Mutating a minibinder against GrpE

A lone aspartate sits among the leucines, isoleucines and phenylalanines of a largely helical site on Protein GrpE, the target of this 79-residue minibinder. Every structure and outcome described here was predicted, and none rests on a binding measurement.

Target sequence: MTSQSNQKLTKKQLQEKIENLEKELNEKTKLAEERLNQLKYLQADFDNYRKNFEKEKEKIIELANENLIKELIIILDDFEIALQSIENEKNKEGLSLLHKKFFKILESHGLKRIETLGKKFDPYYHEVIKKEKSDKEDGIILEEIQPGYMLKSKVIRHSKVKVAENTGVKNG

Starting binder: MRELFEALPELFRFFIKLAAEEAKKGNVEKVEELAKIILRNIRALEKLLEMIGSNDPEARKYLEEVLREMREEFRRLTQ

The two are predicted to dock like this:
């Protein structure tokens, strides 16, 4: 009885310890799986946030570039005015070379002059400043009063134009 | 836009030279016109500095020194 009871108790004690260890292992395994899943979701969320942040950063840079270029096209206008008023041939040549250099830098960053003269008025590209009586079709651009520019695919300044107002056959 | 680090100071120096020549001739109206162009050049360089921020410290230091010199020359021109 004492030897069997002692053996029975030892075997029963070992079974209880095995059950407790199995329960603890299962609980820790389940917790580890939950933490791993949480890490996987967090990593995916962080990657998405990082991608969105890079997109937003690019938009901010593009807007800043656009604002700077809007100031620089005013300088392009000043070149043209100065070239008309300078009489010294050496200074005129120097300014012309700087103008070409300056414009090429802006072109390399996506600036493009809007094609205007002889085209039909398009409110997406042009702004009418003046109408002039003409035998040409209504809305044909007669004169580019101020150059317009695009930056890549966006109009950043409309061409200011004078358009034809037909005096035509209908009125006669 | 790094090409503007050289282009804008080059434009400034050219227009300062032109303004000094016209001032010697007494052409006040031309000096005032050129001063407006010079001021716009300074303003464009200031915007370029804002865009750089702290991303390029050596370029920023160079342009800050250039800008200080440009502002001083402009002040002398307009006195």
């Amino acid at each position: 009885m004492t030897s069997q009871s002692n053996q029975k108790l030892t075997k029963k004690q070992l079974q209880e310890k095995i059950e407790n260890l199995e329960k603890e292992l299962n609980e820790k395994t389940k917790l580890a799986e939950e933490r791993l899943n949480q890490l996987k979701y967090l990593q995916a969320d962080f990657d998405n946030y990082r991608k969105n942040f890079e997109k937003e950063k690019e938009k901010i840079i593009e807007l800043a570039n656009e604002n700077l270029i809007k100031e620089l096209i005013i300088i392009l206008d000043d070149f043209e005015i100065a070239l008309q008023s300078i009489e010294n041939e050496k200074n005129k040549e120097g300014l012309s070379l700087l103008h070409k250099k300056f414009f090429k830098i802006l072109e390399s960053h996506g600036l493009k002059r809007i094609e205007t003269l002889g085209k039909k008025f398009d409110p997406y590209y042009h702004e009418v400043i003046k109408k002039e009586k003409s035998d040409k079709e209504d809305g044909i651009i007669l004169e580019e009063i101020q150059p317009g520019y695009m930056l890549k695919s966006k109009v950043i300044r409309h061409s200011k134009v004078k358009v034809a107002e037909n005096t035509g056959v209908k009125n006669g | 836009m790094r090409e503007l680090f050289e282009a804008l100071p080059e434009l400034f120096r050219f227009f300062i030279k032109l303004a000094a020549e016209e001032a010697k001739k007494g052409n006040v109206e031309k000096v005032e016109e050129l001063a407006k162009i010079i001021l716009r050049n300074i303003r464009a360089l200031e915007k370029l500095l804002e865009m750089i921020g702290s991303n390029d410290p050596e370029a920023r230091k160079y342009l800050e020194e250039v800008l200080r010199e440009m502002r001083e020359e402009f002040r002398r021109l307009t006195q």

At the start, the binder's first helix laid Leu11, Phe14 and Phe15 over a hydrophobic patch formed by the target's Phe79, Leu95, Leu98 and Phe102. Its second helix faced the target from Ala64 to the aspartate, Asp78, which formed a salt bridge with binder Arg40. Each step made a pair of mutations in the running best, initially the starting binder, so an outcome belongs to the pair.

1. Met1His with Met51Leu greatly reduced predicted binding. Met1 had packed against the target's Ile69 and His109, with a backbone hydrogen bond to the latter, whereas histidine only grazed Asn65 and His109. On the second helix, Leu51 kept target Leu68 but traded Ala64 and Asn65 for Asn67. A rigid, polar ring may be a poor substitute for flexible methionine.

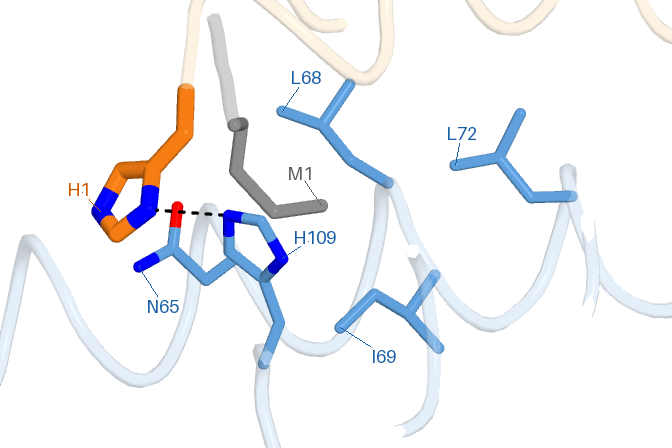
Met1His near target Asn65, Leu68, Ile69, Leu72 and His109, with the old side chain gray, the new one orange and target residues blue. Dashes in these pictures mark polar contacts in a single prediction; the discussion ignores those that don't recur across predictions.

2. Glu21Leu and Glu33Pro reduced predicted binding. Leucine could not make Glu21's hydrogen bond to the target's Asn91, and binder Phe14 also lost touch with that residue. Glu33 had only brushed the target, but proline lacks a backbone amide hydrogen and may have disturbed the second helix.

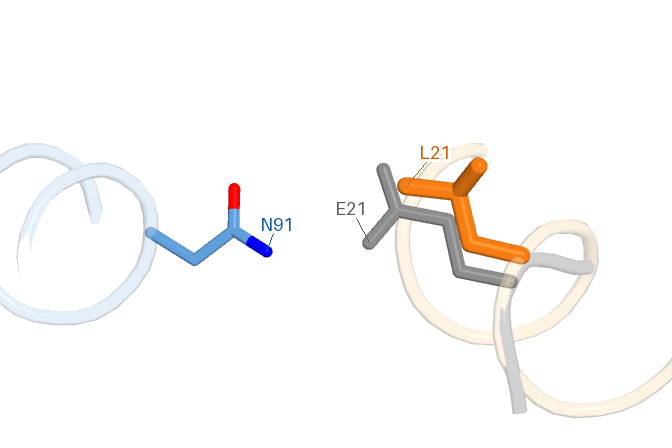
Glu21Leu beside target Asn91.

3. With Phe14Trp and Met51Ile, predicted binding was sharply reduced. Tryptophan met the same target residues as phenylalanine (Asn91, Gly94, Leu95 and Leu98), but neighboring Phe15 lost Leu95, perhaps displaced by the larger ring. Ile51 kept the target's Ala64 and exchanged Asn65 and Leu68 for Asn67.

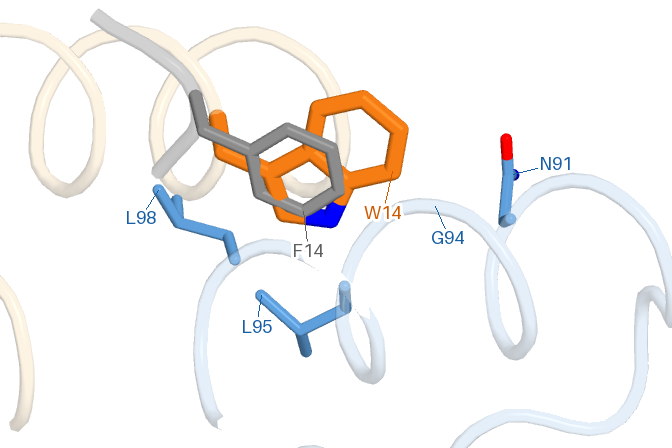
Phe14Trp with target Asn91, Gly94, Leu95 and Leu98.

4. Glu3Arg plus Glu33Ala left predicted binding much reduced. Glu3 had rested on the target's Ile105, which arginine merely skimmed, and Ala33 made no lasting contact. Removing two acidic groups and adding a basic one also made the binder more positive, possibly a drawback near target Lys101.

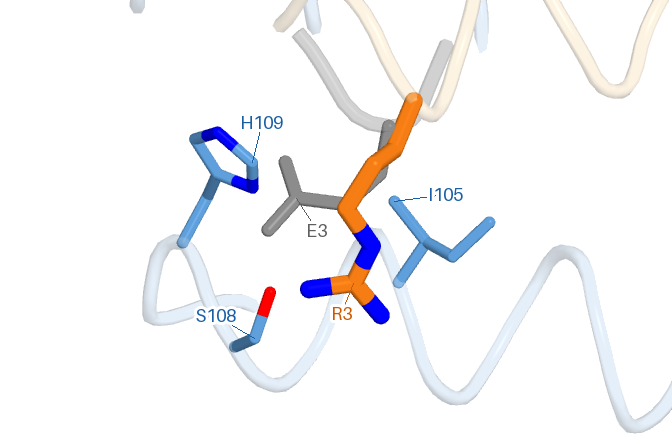
Glu3Arg near target Ile105, Ser108 and His109.

5. Met1Lys and Phe14Ile greatly reduced predicted binding. The binder could no longer be placed on the target with confidence, so the new contacts are unknown. The pair put a charge where methionine had covered the target's Ile69 and removed the ring lying over Gly94, and either could have been costly.

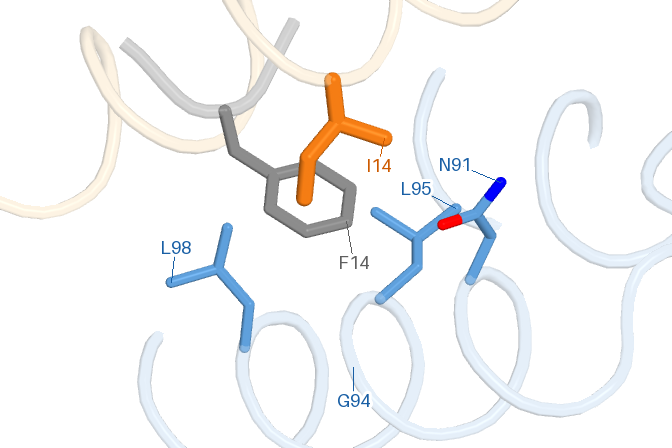
Phe14Ile with target Asn91, Gly94, Leu95 and Leu98.

6. Asn41Trp together with Met51Val reduced predicted binding by a wide margin. Asn41 had scarcely reached the target's Ile75, whereas tryptophan packed against Ile75, Asp78 and Phe79 and hydrogen-bonded to Asp78. The short Val51, however, gave up Ala64 and Asn65 and only grazed Leu68. Gaining contacts in one place did not guarantee a better design.

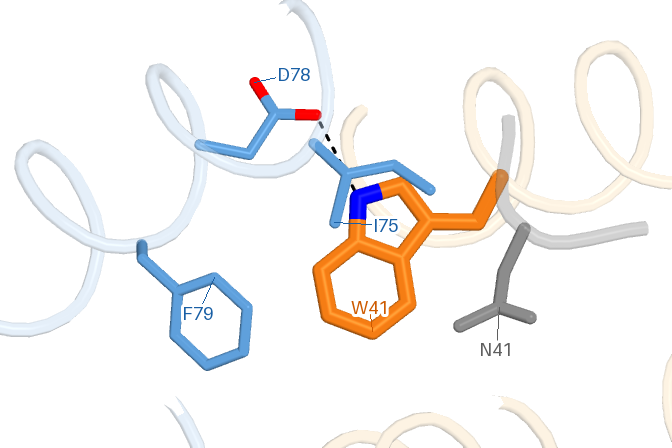
Asn41Trp with target Ile75, Asp78 and Phe79.

7. Predicted binding after Glu33Gln and Ala44Gly was reduced. Gln33 stayed at the fringe, near the target's Ile81 and Ser85. Glycine removed the methyl group with which Ala44 had lightly touched target Leu68, Leu72 and Ile75, and its flexibility may also have loosened the helix.

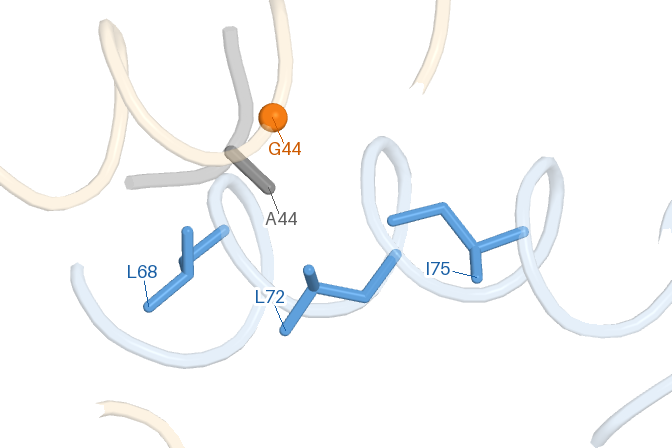
Ala44Gly facing target Leu68, Leu72 and Ile75.

8. Glu3Val and Phe14Tyr strongly reduced predicted binding. Valine still packed on the target's Ile105. Tyrosine kept Gly94, Leu95 and Leu98 but no longer lay against Asn91, and binder Phe15 shifted from Leu95 to Ala82. The added hydroxyl may have altered how the ring sat.

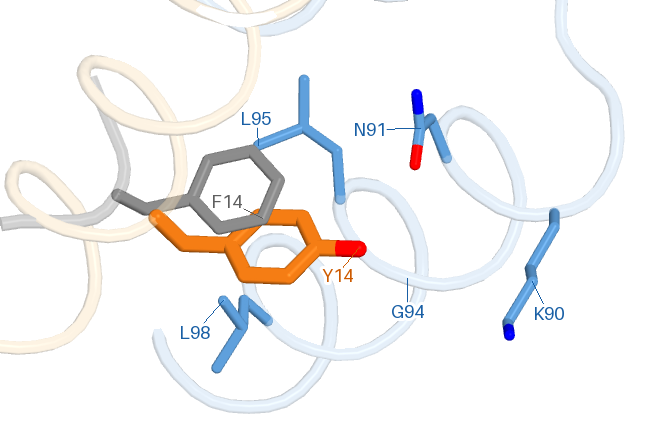
Phe14Tyr with target Lys90, Asn91, Gly94, Leu95 and Leu98.

9. Leu8Lys with Glu21Thr left predicted binding far reduced. No reliable bound arrangement emerged. Leu8 had lain just within reach of the target's Leu72 and Phe102, hydrophobic surroundings that probably suit a charge poorly. Threonine may also have been too short to replace Glu21's hydrogen bond to Asn91.

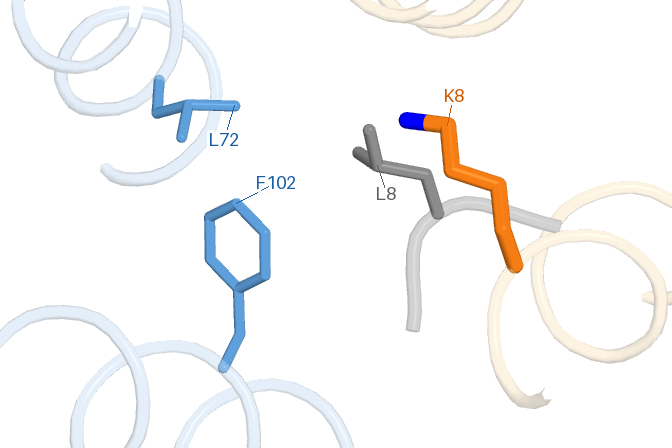
Leu8Lys near target Leu72 and Phe102, with the variant laid onto the earlier design's pose.

10. Under Glu10Arg and Phe14Tyr, predicted binding was heavily reduced. Glu10 had packed on the target's Leu98 and formed a salt bridge with Lys101, whereas arginine brought a like charge close to that lysine, presumably repelling it. Tyr14 this time hydrogen-bonded to the backbone of target Asn91, which did not rescue the pair.

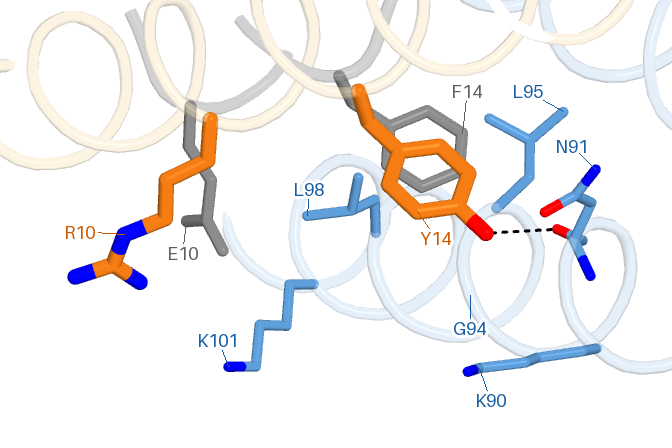
Phe14Tyr and Glu10Arg with target Lys90, Asn91, Gly94, Leu95, Leu98 and Lys101.

11. Glu21Asp and Lys47Arg reduced predicted binding. Arginine preserved Lys47's packing and salt bridge with the target's Glu71. Aspartate, one carbon shorter than glutamate, lost the hydrogen bond to target Asn91, suggesting that reach mattered as well as charge. Farther off, the binder lost contacts with Asn65, Ile69 and Leu95 while gaining others.

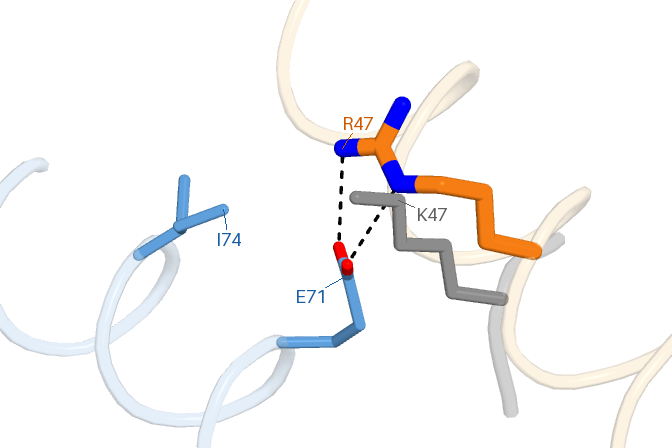
Lys47Arg beside target Glu71 and Ile74, with the old binder laid onto the new pose.

12. Leu11Ile and Arg60Ala improved predicted binding, and both were carried forward in the new running best. Isoleucine packed against the target's Phe79, Leu98 and Phe102, just as leucine had, while position 60, on the third helix, had no steady contact before or after. Binder Phe15 added Ala82, and Met1 moved from Ile69 to Leu68. The branched isoleucine may have fitted the patch more closely, but the contacts do not settle the cause.

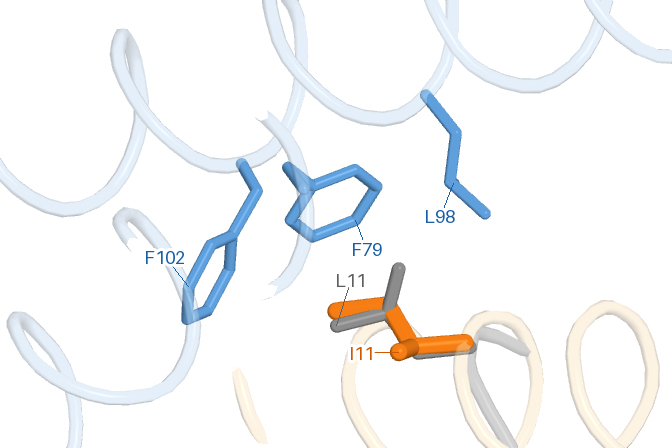
Leu11Ile with target Phe79, Leu98 and Phe102.

13. Ile11Leu combined with Met51Phe reduced predicted binding. The restored leucine held only the target's Phe79, losing Leu98 and Phe102, and binder Phe15 slipped off Phe79. Phe51 covered Ala64, Asn65 and Leu68 as methionine had. Since Leu11 had reached the lost residues in the starting binder, the larger ring at 51 may have shifted the whole fit.

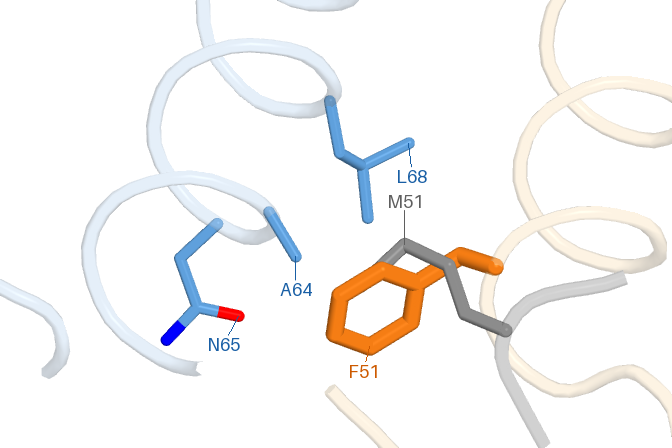
Met51Phe with target Ala64, Asn65 and Leu68.

14. Met1Asp and Phe15Val severely reduced predicted binding. Aspartate lost Met1's packing on the target's Asn65 and Leu68 and its backbone hydrogen bond to His109. Valine made no stable contact where Phe15 had spanned target Phe79, Ala82 and Leu95. Both mutations removed hydrophobic bulk, a likely reason for the result.

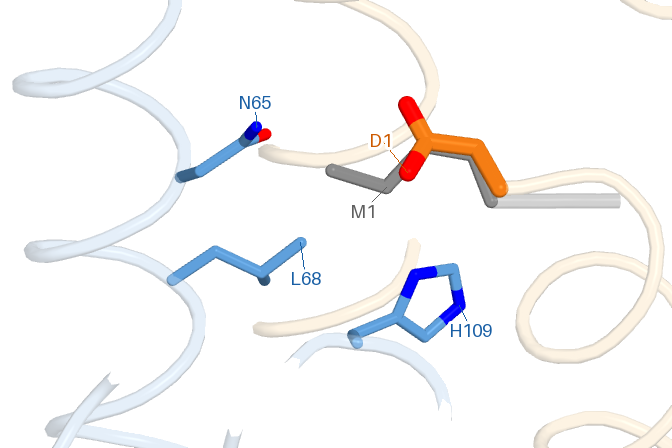
Met1Asp near target Asn65, Leu68 and His109.

15. With Ile11Val and Phe14Ile, predicted binding was greatly reduced. Val11 kept the target's Phe79 and Phe102 but lost Leu98, and Ile14 kept Leu95 and Leu98 but lost Asn91 and Gly94. Glycine leaves a flat stretch of helix that suits an aromatic ring, and the smaller side chains probably left this patch underfilled.

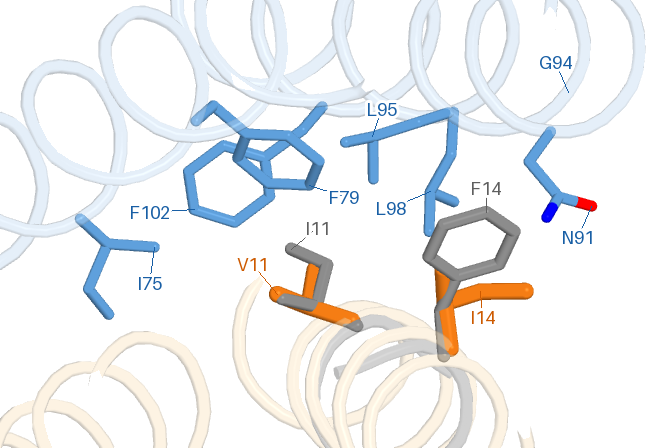
Phe14Ile and Ile11Val with target Ile75, Phe79, Asn91, Gly94, Leu95, Leu98 and Phe102.

16. Leu4Ile and Ala44Met left predicted binding essentially unchanged, and neither was kept. Ile4 retained the target's Leu72 and exchanged Ile105 for Phe102, Leu106 and His109. Met44 packed on target Glu71 and Ile75, where alanine had made only light contact with the target. The broader packing brought no net benefit, for reasons the contacts do not reveal.

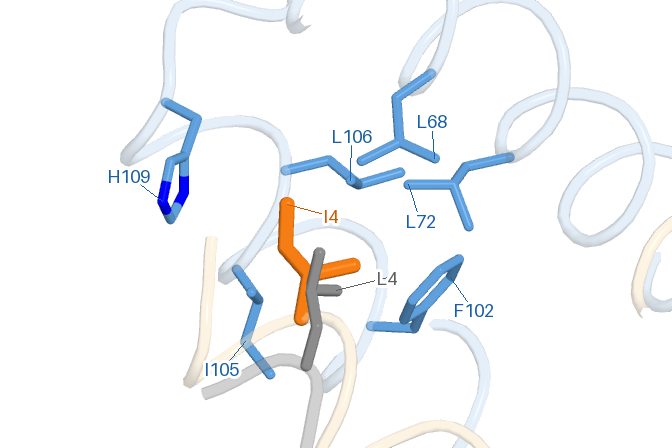
Leu4Ile with target Leu68, Leu72, Phe102, Ile105, Leu106 and His109.

17. Asn41Val with Met51Ile improved predicted binding, and the pair joined the running best. Val41, like asparagine, only brushed the target's Ile75, while Ile51 held Ala64 and Leu68 and released Asn65. Binder Met1 regained Ile69 and Arg40 added Ile75, though Phe15 lost Ala82. A small nonpolar residue may suit the surroundings of Ile75. Met51Ile had also featured in the large reduction of step 3, so its effect may depend on the accompanying mutations.

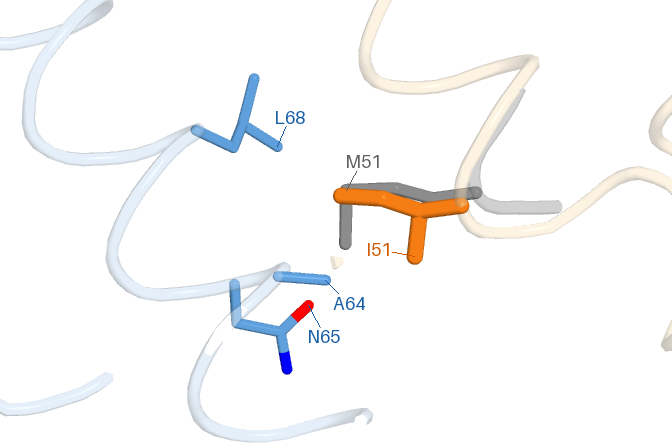
Met51Ile with target Ala64, Asn65 and Leu68.

18. After Ala7Ile and Phe74Tyr, predicted binding was about unchanged, and the running best stood. Ala7 had only skimmed the target's Ile105, whereas isoleucine packed against Lys101, Phe102 and Ile105. Binder position 74, on the third helix, made no lasting contact with either ring. Met1 lost target Leu68, which may have offset the added packing.

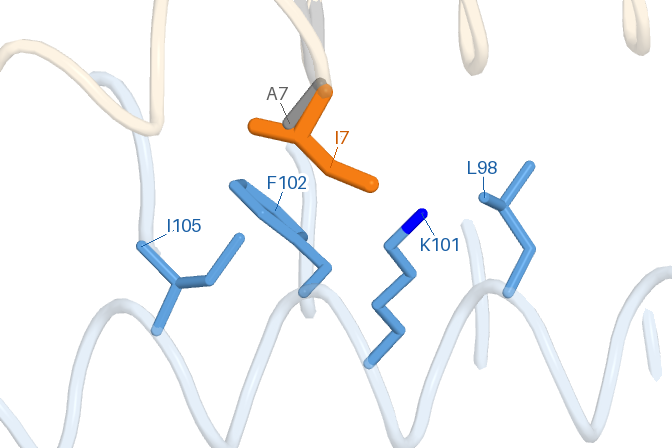
Ala7Ile with target Leu98, Lys101, Phe102 and Ile105.

The overall best came from step 17 and carried Leu11Ile, Asn41Val, Met51Ile and Arg60Ala. Its predicted binding was greatly improved over the start, and its interface was modelled with confidence.

Final binder: MRELFEALPEIFRFFIKLAAEEAKKGNVEKVEELAKIILRVIRALEKLLEIIGSNDPEAAKYLEEVLREMREEFRRLTQ

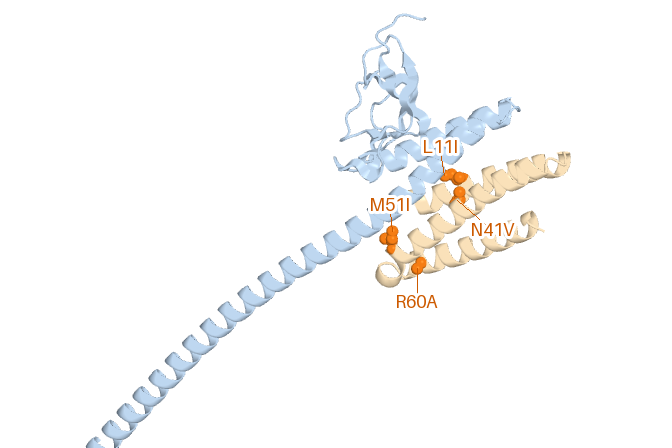
The whole final complex, with the target pale blue, the binder pale orange and side chains that differ from the start as orange spheres.

For this target, the predictions favored a hydrophobic center on the binder's first helix: Ile11 against the target's Phe79, Leu98 and Phe102, Phe14 across Gly94 and its neighbors, and Phe15 on Phe79 and Leu95. They also favored methionine at binder position 1, beside target Ile69 and His109, an aliphatic residue at 4 against Leu72, and, as a pair, valine at 41 near Ile75 and isoleucine at 51 on Ala64 and Leu68. Around this center, the best design matched the target's polar groups, with binder Glu10 meeting Lys101, Glu21 reaching Asn91, Arg40 pairing with Asp78 and Lys47 lying against Glu71.

The predictions disfavored pairs that replaced binder Phe14 or Glu21, shrank Phe15, put a polar or charged residue at 1 or 8, placed arginine at 3 or 10, or introduced proline or glycine into the second helix. No mutation was tested alone, so these individual preferences remain inferences. Extra bulk at 7, 41 or 44 added contacts without improving predicted binding, while the favored pairs made only modest changes in shape at the interface.